User: The target is a metallo-beta-lactamase domain-containing protein from Actinomycetes: MTTETDTDTDTDTDTDTGTGTGTLSLRRLGWAGVEIQLGDTRLLIDALENVAPLEPVLGPPKRPLPPIEAPAGTHALITHLHPDHYDRELLTRLAASGTIGCHASIAPDLAKDGIEAVAQELGQARRIGPLTVTPVTSLDWRGSDSYQVAWVVEGAGTRVIHCGDTMWHGNWWQIAREHGPFDVAFLPVNGVIARFEGYDATVPVTLTPEQAVEAAAVLGASAACAIHYELFNNPPTYTEQSDIPQRFGAAARLRGITAHLVTDGAAIPLPAPRGVVDDTGDSQGSA

The starting design is a 64-residue minibinder: MTVDEIMADEEFLSNFTEEQRQLLQRLYDAGYYSKALKRLYKAYEKDLDQANSFMEVLEWFFGR

This is the structural model for those sequences.
């Protein structure tokens, strides 16, 4: 199911202009990139198109990423300023007709690049058409020297969280209490061991597959969607975990969480609406 | 090309600021980053704009 090549959902609303409503859909863009669409509103998070400049650090990408198809008026959010989450040229194009959102602490950096972002503080909600977006706590391996947020996005009764490339942190329970439960959590899974100047430790700087599933469980997510994996591996500078899809799937099964391993450009499933009880092997005979 | 040869190529190094050359020297001295140096040099052989783009990313991950 997740192997379909369709990069866009052709729901029954594609001819309905000007309403601003429709069915919420999710799509994986590549690396950490996710697209959320509701009606005429399209929102990208950590969209990445240009991977070539990352090569000296992350290694050659294992595959090209799909081109970003961004109609006029497409909005974007970034979790943080790392070049694999902040494609400056792409965001400059998007800013011409849509909004760019970020945490207030990094808005000055975007302004230096010529991008006037909409700055938000932690917990401060903002409307983007029928969507509500709220930055919440995330943790970069550099701590306060490199500020990172997760993004909660809500619309049409669906709630998702994009966790960037976070490490494990102590705020999952608080996020769940204040903003959960989630239909889908997008979580990094490549558990990178990094050797950057001044940093030579064996602690992963992004969630491992097992840590990602535990974060999803604490967040109260019905499904966990893996991001940030199997595009770059550059030992010893940037070494990702081995056997990521098998470990993510196994951990999710153990915790009773639906695991999504979705190819670039493919739709990300949403869980069935809560509140329908079916304790038989068949549906209840609807026609 | 070896990292010793790269770090001895004065024409290559002249394209970067002193701060950038100091970063490259630190990467060379650390010994873990020969792939990064070789990739930067390969980009330089292709064109300087690509090399500058690679250098910006190196500064992001390894500089201040």
């Amino acid at each position: 199911m997740t192997t379909e090549t369709d990069t866009d959902t052709d729901t029954d609303t594609d001819t309905d202009t000007g309403t601003g409503t429709g069915t919420l859909s999710l799509r994986r863009l590549g690396w950490a990139g996710v697209e959320i669409q509701l009606g005429d509103t399209r929102l990208l998070i950590d969209a990445l198109e240009n991977v070539a400049p990352l090569e000296p650090v992350l290694g050659p990408p294992k595959r090209p990423l799909p081109p970003i198809e961004a109609p006029a008026g497409t909005h974007a959010l970034i979790t943080h300023l790392h070049p694999d989450h902040y494609d400056r040229e792409l965001l400059t194009r998007l800013a011409a007709s849509g909004t760019i959102g970020c945490h207030a602490s990094i808005a000055p950096d975007l302004a230096k690049d010529g991008i006037e972002a909409v700055a938000q503080e932690l917990g401060q909600a903002r409307r983007i058409g029928p969507l509500t977006v709220t930055p919440v706590t995330s943790l970069d391996w550099r701590g306060s020297d490199s500020y990172q947020v997760a993004w909660v996005v809500e619309g049409a009764g669906t709630r998702v969280i994009h966790c960037g490339d976070t490490m494990w942190h102590g705020n999952w329970w608080q996020i769940a209490r204040e903003h959960g439960p989630f239909d889908v959590a997008f979580l990094p899974v490549n558990g990178v061991i990094a050797r950057f100047e001044g940093y030579d430790a064996t602690v992963p700087v992004t969630l491992t597959p097992e840590q990602a599933v535990e974060a999803a469980a604490v967040l109260g997510a019905s499904a966990a969607c893996a991001i940030h994996y199997e595009l770059f591996n550059n030992p010893p500078t940037y070494t990702e975990q081995s056997d990521i899809p098998q470990r993510f799937g196994a951990a999710a099964r153990l915790r009773g969480i639906t695991a999504h391993l979705v190819t670039d450009g493919a739709a990300i499933p949403l869980p069935a609406p809560r509140g329908v009880v079916d304790d038989t092997g068949d549906s209840q005979g609807s026609a | 090309m070896t990292v010793d040869e790269i770090m001895a190529d004065e024409e290559f190094l002249s394209n970067f600021t002193e701060e950038q050359r100091q970063l490259l020297q630190r990467l060379y001295d650390a010994g873990y980053y020969s792939k990064a140096l070789k990739r930067l040099y390969k980009a330089y052989e292709k064109d300087l704009d690509q090399a500058n783009s690679f250098m910006e990313v190196l500064e992001w991950f390894f500089g201040r």

Where do they meet?

Model: Binder helices 4 and 5 lie against a short target helix spanning A52 to L58. Helix 5 also reaches the target loop at L81, H82 and P83, while binder residues 26, 32, 33, 61 and 62 meet another loop at R195, F196 and E197. Every structure and binding outcome here comes from computation, not experiment.

User: With the start as the baseline, what does R39→N/W60→Y do in the first trial?

Model: Computed binding goes down. In the baseline, binder R39 lies against target E55 and P56 and hydrogen-bonds to N234, while binder W60 covers target L81, H82 and P83. Both replacements are smaller, but the variant cannot be placed reliably, and neither mutation can be singled out.

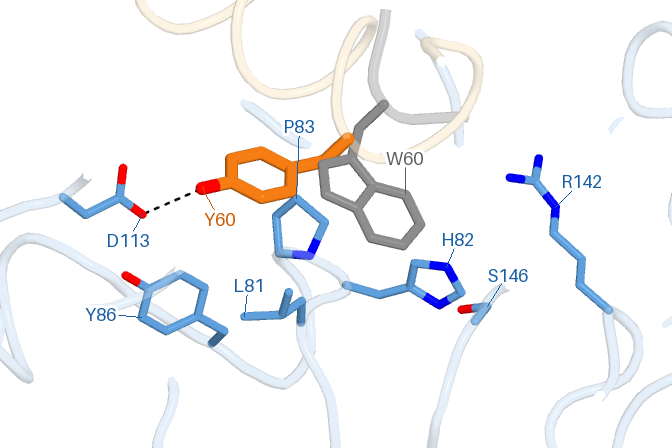
W60→Y near target L81, H82 and P83, with the old side chain gray, the new one orange and target residues blue. The close-ups each come from a single predicted structure, whose polar contacts are dashed; some don't hold up in repeat predictions, and the text doesn't count them.

User: What about R26→K/V57→Y?

Model: It scores far below the baseline. Binder R26 forms a salt bridge with target E197, and binder V57 nestles among target P53, L54 and P83. Lysine keeps the charge, whereas tyrosine may be too bulky for the valine's niche, though that is a guess without a dependable model of the complex.

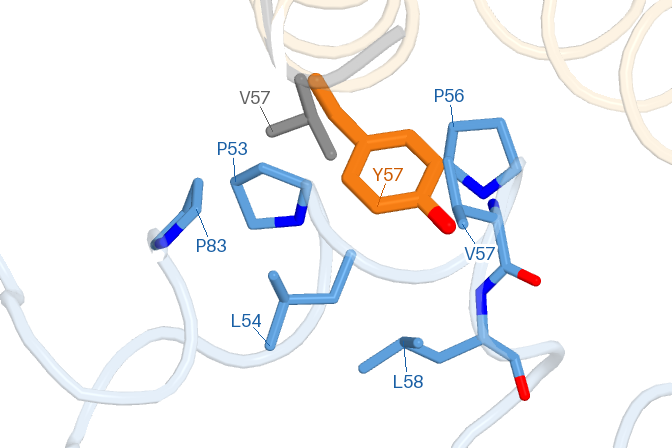
Binder V57→Y, laid onto the earlier design's pose, near target P53, L54 and P83.

User: And R26→P alone?

Model: This mutation is predicted to destabilize the complex. Proline cannot form the salt bridge to target E197 and may distort binder helix 3. Either could matter, but the variant's position on the target is uncertain.

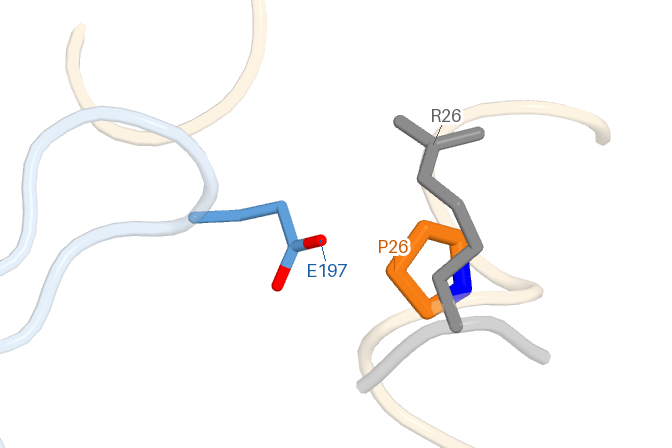
R26→P beside target E197.

User: How does A36→R/F54→L fare?

Model: Computed binding drops sharply. Binder A36 and F54 both touch target P56, with the ring also reaching A52, P53 and E55. Arginine might crowd this patch and leucine might cover less of it, but no trustworthy arrangement emerges to check either idea.

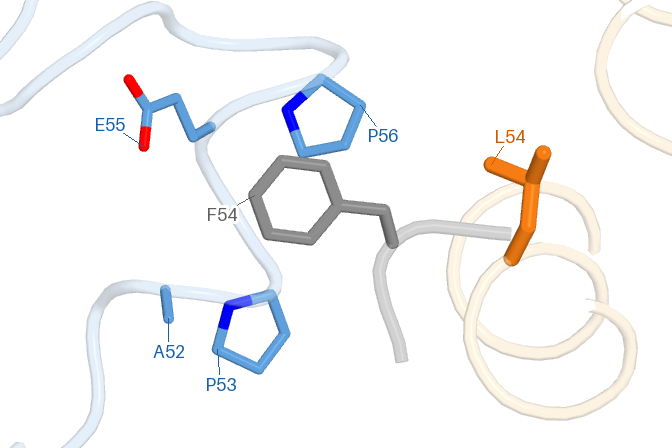
F54→L with target A52, P53, E55 and P56.

User: What happens with K35→L in helix 4?

Model: The variant scores below the baseline, which is still the starting design. Binder K35 donates a hydrogen bond to the backbone of target P235, which a leucine side chain cannot do. That loss is a plausible cause, although the new contacts are unresolved.

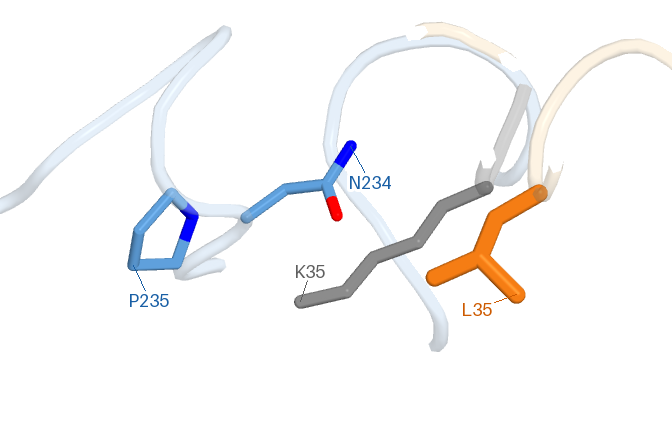
K35→L near target N234 and P235.

User: And R26→K/R39→I?

Model: Computed binding is about level, so the baseline stays. Binder K26 still touches target E197 without the salt bridge, and binder I39 rests on target E55 and P56 without the bond to N234. Those polar links appear dispensable when the packing survives.

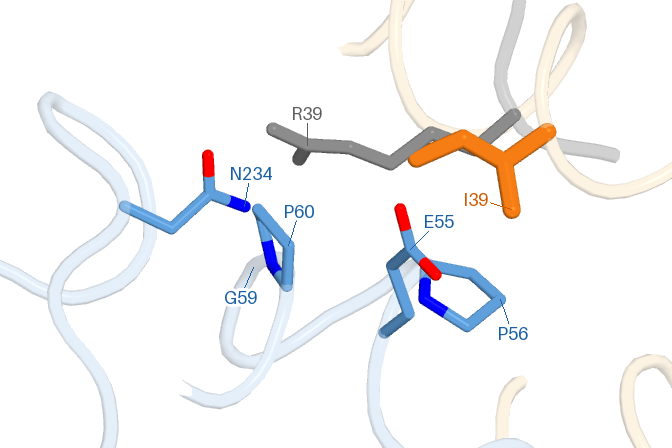
R39→I with target E55, P56 and N234.

User: What does Y32→I do?

Model: It is predicted to stabilize the complex greatly, and it becomes the baseline. Binder Y32, in the loop before helix 4, leans on target R195, whereas isoleucine only grazes R195, P236 and T237. Its binder neighbor Y33 gains contact with target E197. Removing the large ring may let the loop settle better, though these modest changes hardly explain so large a gain.

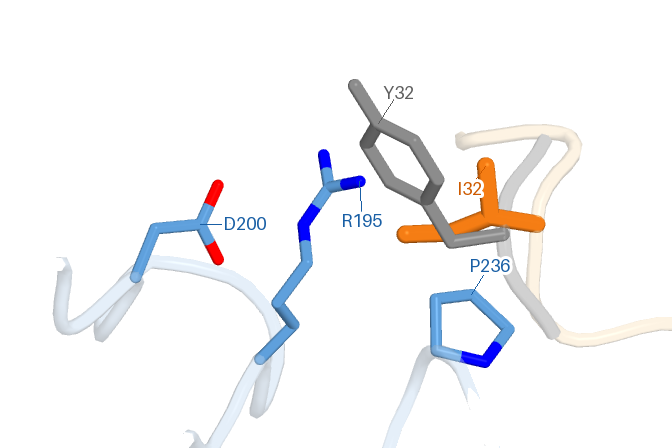
Y32→I near target R195, D200 and P236.

User: On that baseline, what about F54→Y/F61→Y?

Model: The pair scores about the same and is not kept. Binder Y54 hydrogen-bonds to target E55 and the A52 backbone, and binder Y61 to target D84. The new bonds may only repay the cost of taking hydroxyls out of water, or the mutations may offset each other.

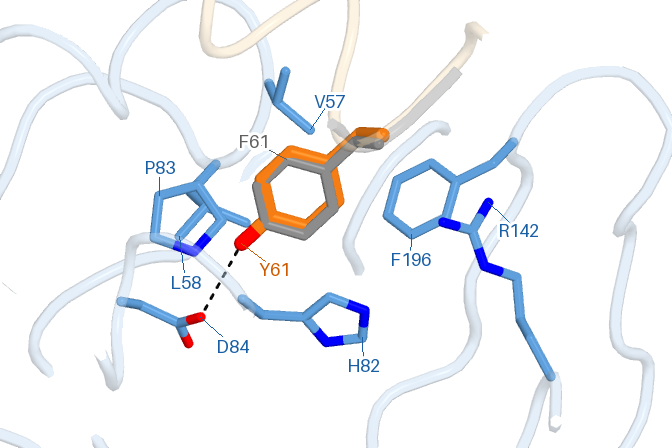
F61→Y among target V57, P83, D84 and F196.

User: How does Y33→K compare?

Model: Computed binding falls steeply. Binder Y33 hydrogen-bonds to the backbone of target R195 and E197 and rests against E197. Lysine keeps the R195 bond and touches F196, but gives up E197, as does binder F62. The ring probably helps seat the binder against this target loop.

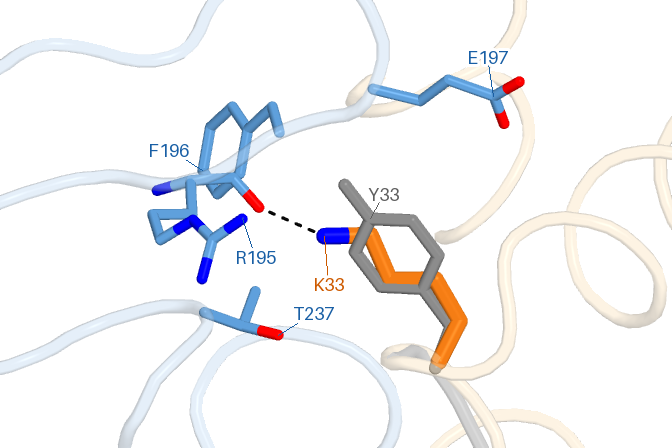
Y33→K beside target R195, F196 and E197.

User: And R39→G/E56→Y?

Model: This trial scores below the baseline. Binder G39 merely brushes target P56, and binder Y56 trades a salt bridge with target R88 for packing there and a hydrogen bond to D113. Binder F61 gains target L58, but binder K35 and L58 lose target P235 and P56, respectively. Glycine may loosen helix 4, though the missing salt bridge could also contribute.

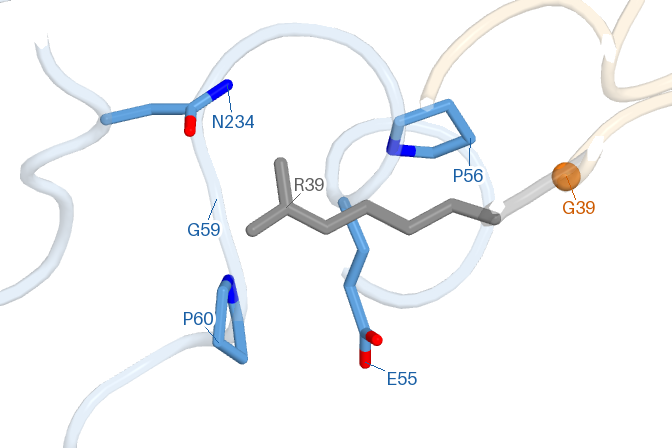
R39→G with target E55, P56 and N234.

User: What comes of W60→F/F61→Y in helix 5?

Model: Computed binding goes up, and both mutations join the baseline. Binder F60 touches target H82 as well as L81 and P83, while the tryptophan in the preceding baseline misses H82. Binder Y61 keeps its packing against target V57, P83 and F196 and adds a hydrogen bond to D84. Better ring fit and that bond may both help, but F61→Y brings no net gain alongside F54→Y, so the credit belongs to the pair.

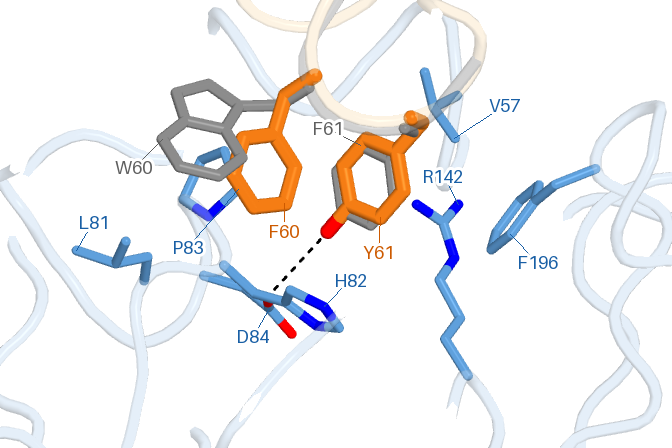
W60→F/F61→Y with target L81, H82, P83, D84 and F196.

User: What about Y61→T?

Model: It is predicted to destabilize the complex severely. Threonine still touches target V57 and F196, but loses P83, the D84 hydrogen bond and a backbone bond to R142. Binder F62 also parts from target V57. A short side chain seems unable to span the surfaces that an aromatic ring connects.

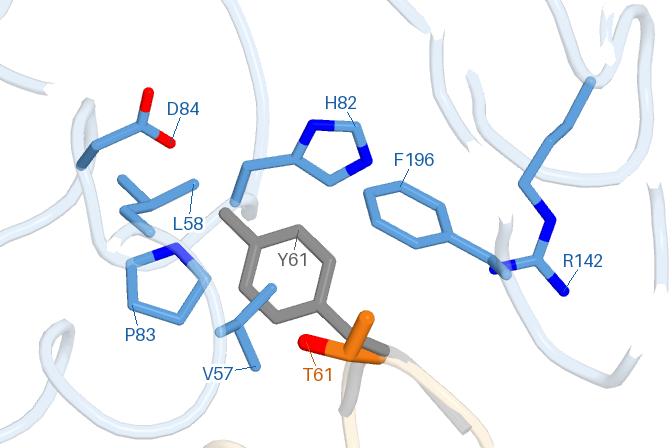
Y61→T among target V57, P83, D84, R142 and F196.

User: And R39→E?

Model: That scores far below the baseline. Binder R39 hydrogen-bonds to target N234 and the E55 backbone. Glutamate loses those bonds and puts a negative charge beside E55, which also loses contact with binder F54. Since uncharged isoleucine is tolerated here alongside R26→K, repulsion is a likelier cause than the missing bonds.

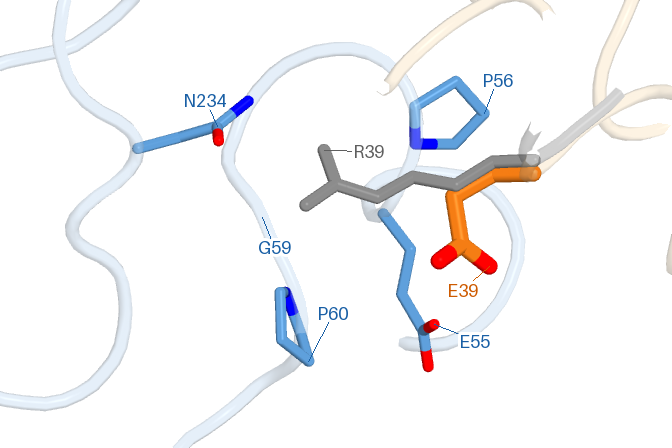
R39→E near target E55, P56 and N234.

User: How does R39→L/Q50→L do?

Model: It scores above the baseline and replaces it. Binder L39 lies against target E55 without arginine's hydrogen bonds, and binder L50 skims target A52, where glutamine has no steady contact. Binder I32 gains packing with target P236 and binder K35 bonds to target N234, although binder F54 loses target A52 and E55. Leucine suits helices and may help the binder settle, but neither mutation is tested alone.

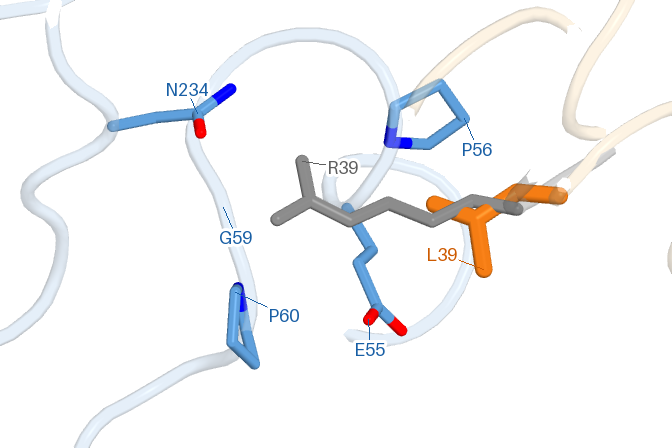
R39→L with target E55, P56 and N234.

User: What does F62→Y change?

Model: Computed binding holds steady, and the mutation is not carried forward. The ring keeps target V57 and F196 but loses E197, while binder I32 gains target T237 and binder V57 meets target V57. The hydroxyl seems to offer no net benefit.

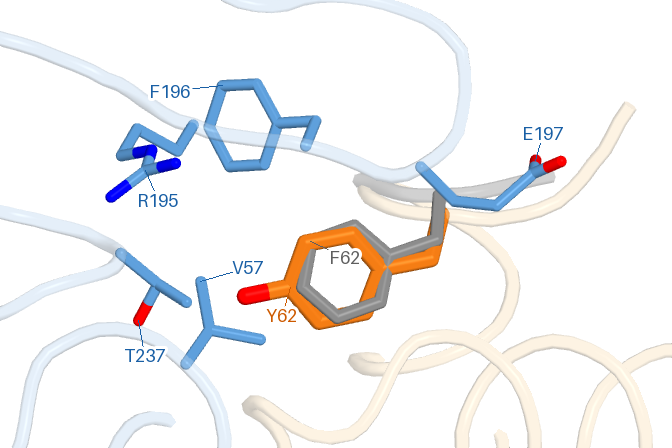
F62→Y beside target V57, F196 and E197.

User: And Y33→F/F62→D?

Model: Predicted stability is roughly unchanged, so the baseline stands. Binder F33 loses tyrosine's hydrogen bonds but lies against target F196, E197 and T237. Binder D62 gives up aromatic packing and sits near the like-charged target E197, yet makes a backbone bond to target R142, while binder G63 bonds backbone to backbone with E197. These gains may offset the losses.

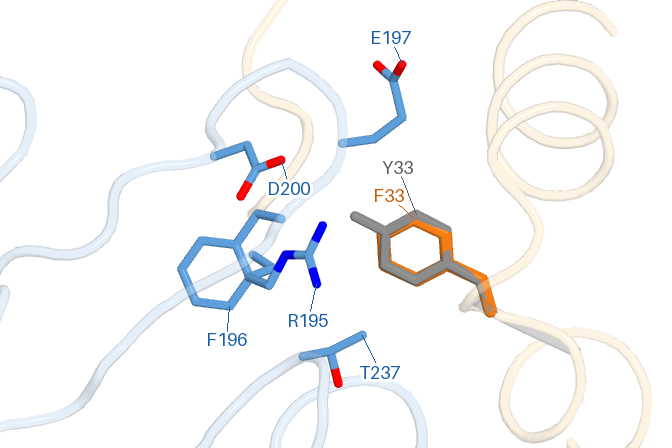
Y33→F near target R195, F196, E197 and T237.

User: What about F54→H?

Model: Computed binding goes down a long way. Binder F54 covers target P53 and P56, whereas histidine retains only P56. The smaller, more polar ring is probably a poor match for these nonpolar proline faces.

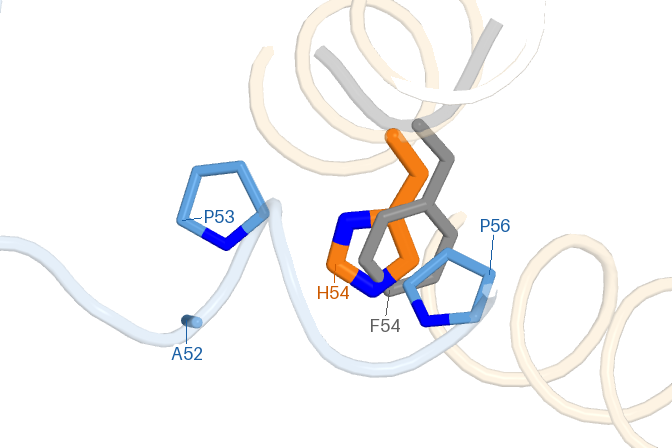
F54→H with target A52, P53 and P56.

User: Which design is best overall?

Model: The one carrying Y32→I/R39→L/Q50→L/W60→F/F61→Y, which scores far above the start and has a confidently predicted interface: MTVDEIMADEEFLSNFTEEQRQLLQRLYDAGIYSKALKLLYKAYEKDLDLANSFMEVLEFYFGR

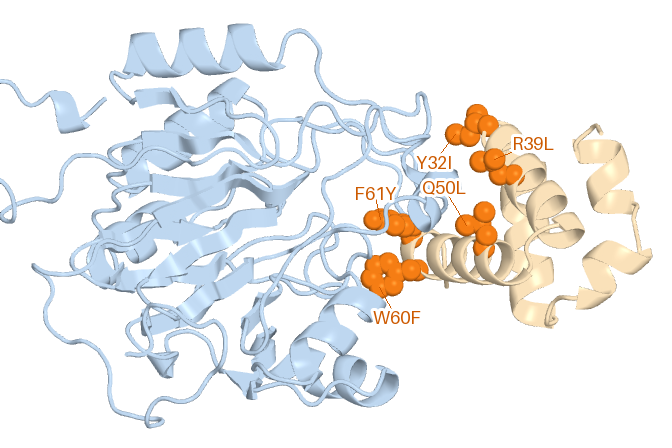
The final complex, with the target pale blue, the binder pale orange and side chains that differ from the start as orange spheres.

User: What does this target want from a binder?

Model: The predictions favor an aromatic face on binder helix 5: F54 over target P53 and P56, F60 against target L81, H82 and P83, and Y61 linking target V57, P83 and F196 while bonding to D84. In the binder loop, they favor isoleucine over tyrosine at 32 and a ring at 33. Binder K35 appears useful as a hydrogen-bond donor, and an aliphatic residue suits 39, with leucine favored together with L50. Position 62 is more forgiving.

In the binder, the predictions argue against negative charge at 39, proline at 26, lysine at 33, leucine at 35, and smaller polar residues at 54 or 61. Paired mutations suggest, less firmly, keeping 36 and 57 small and avoiding glycine at 39. Overall, computed binding seems to reward well-fitted packing more consistently than added hydrogen bonds.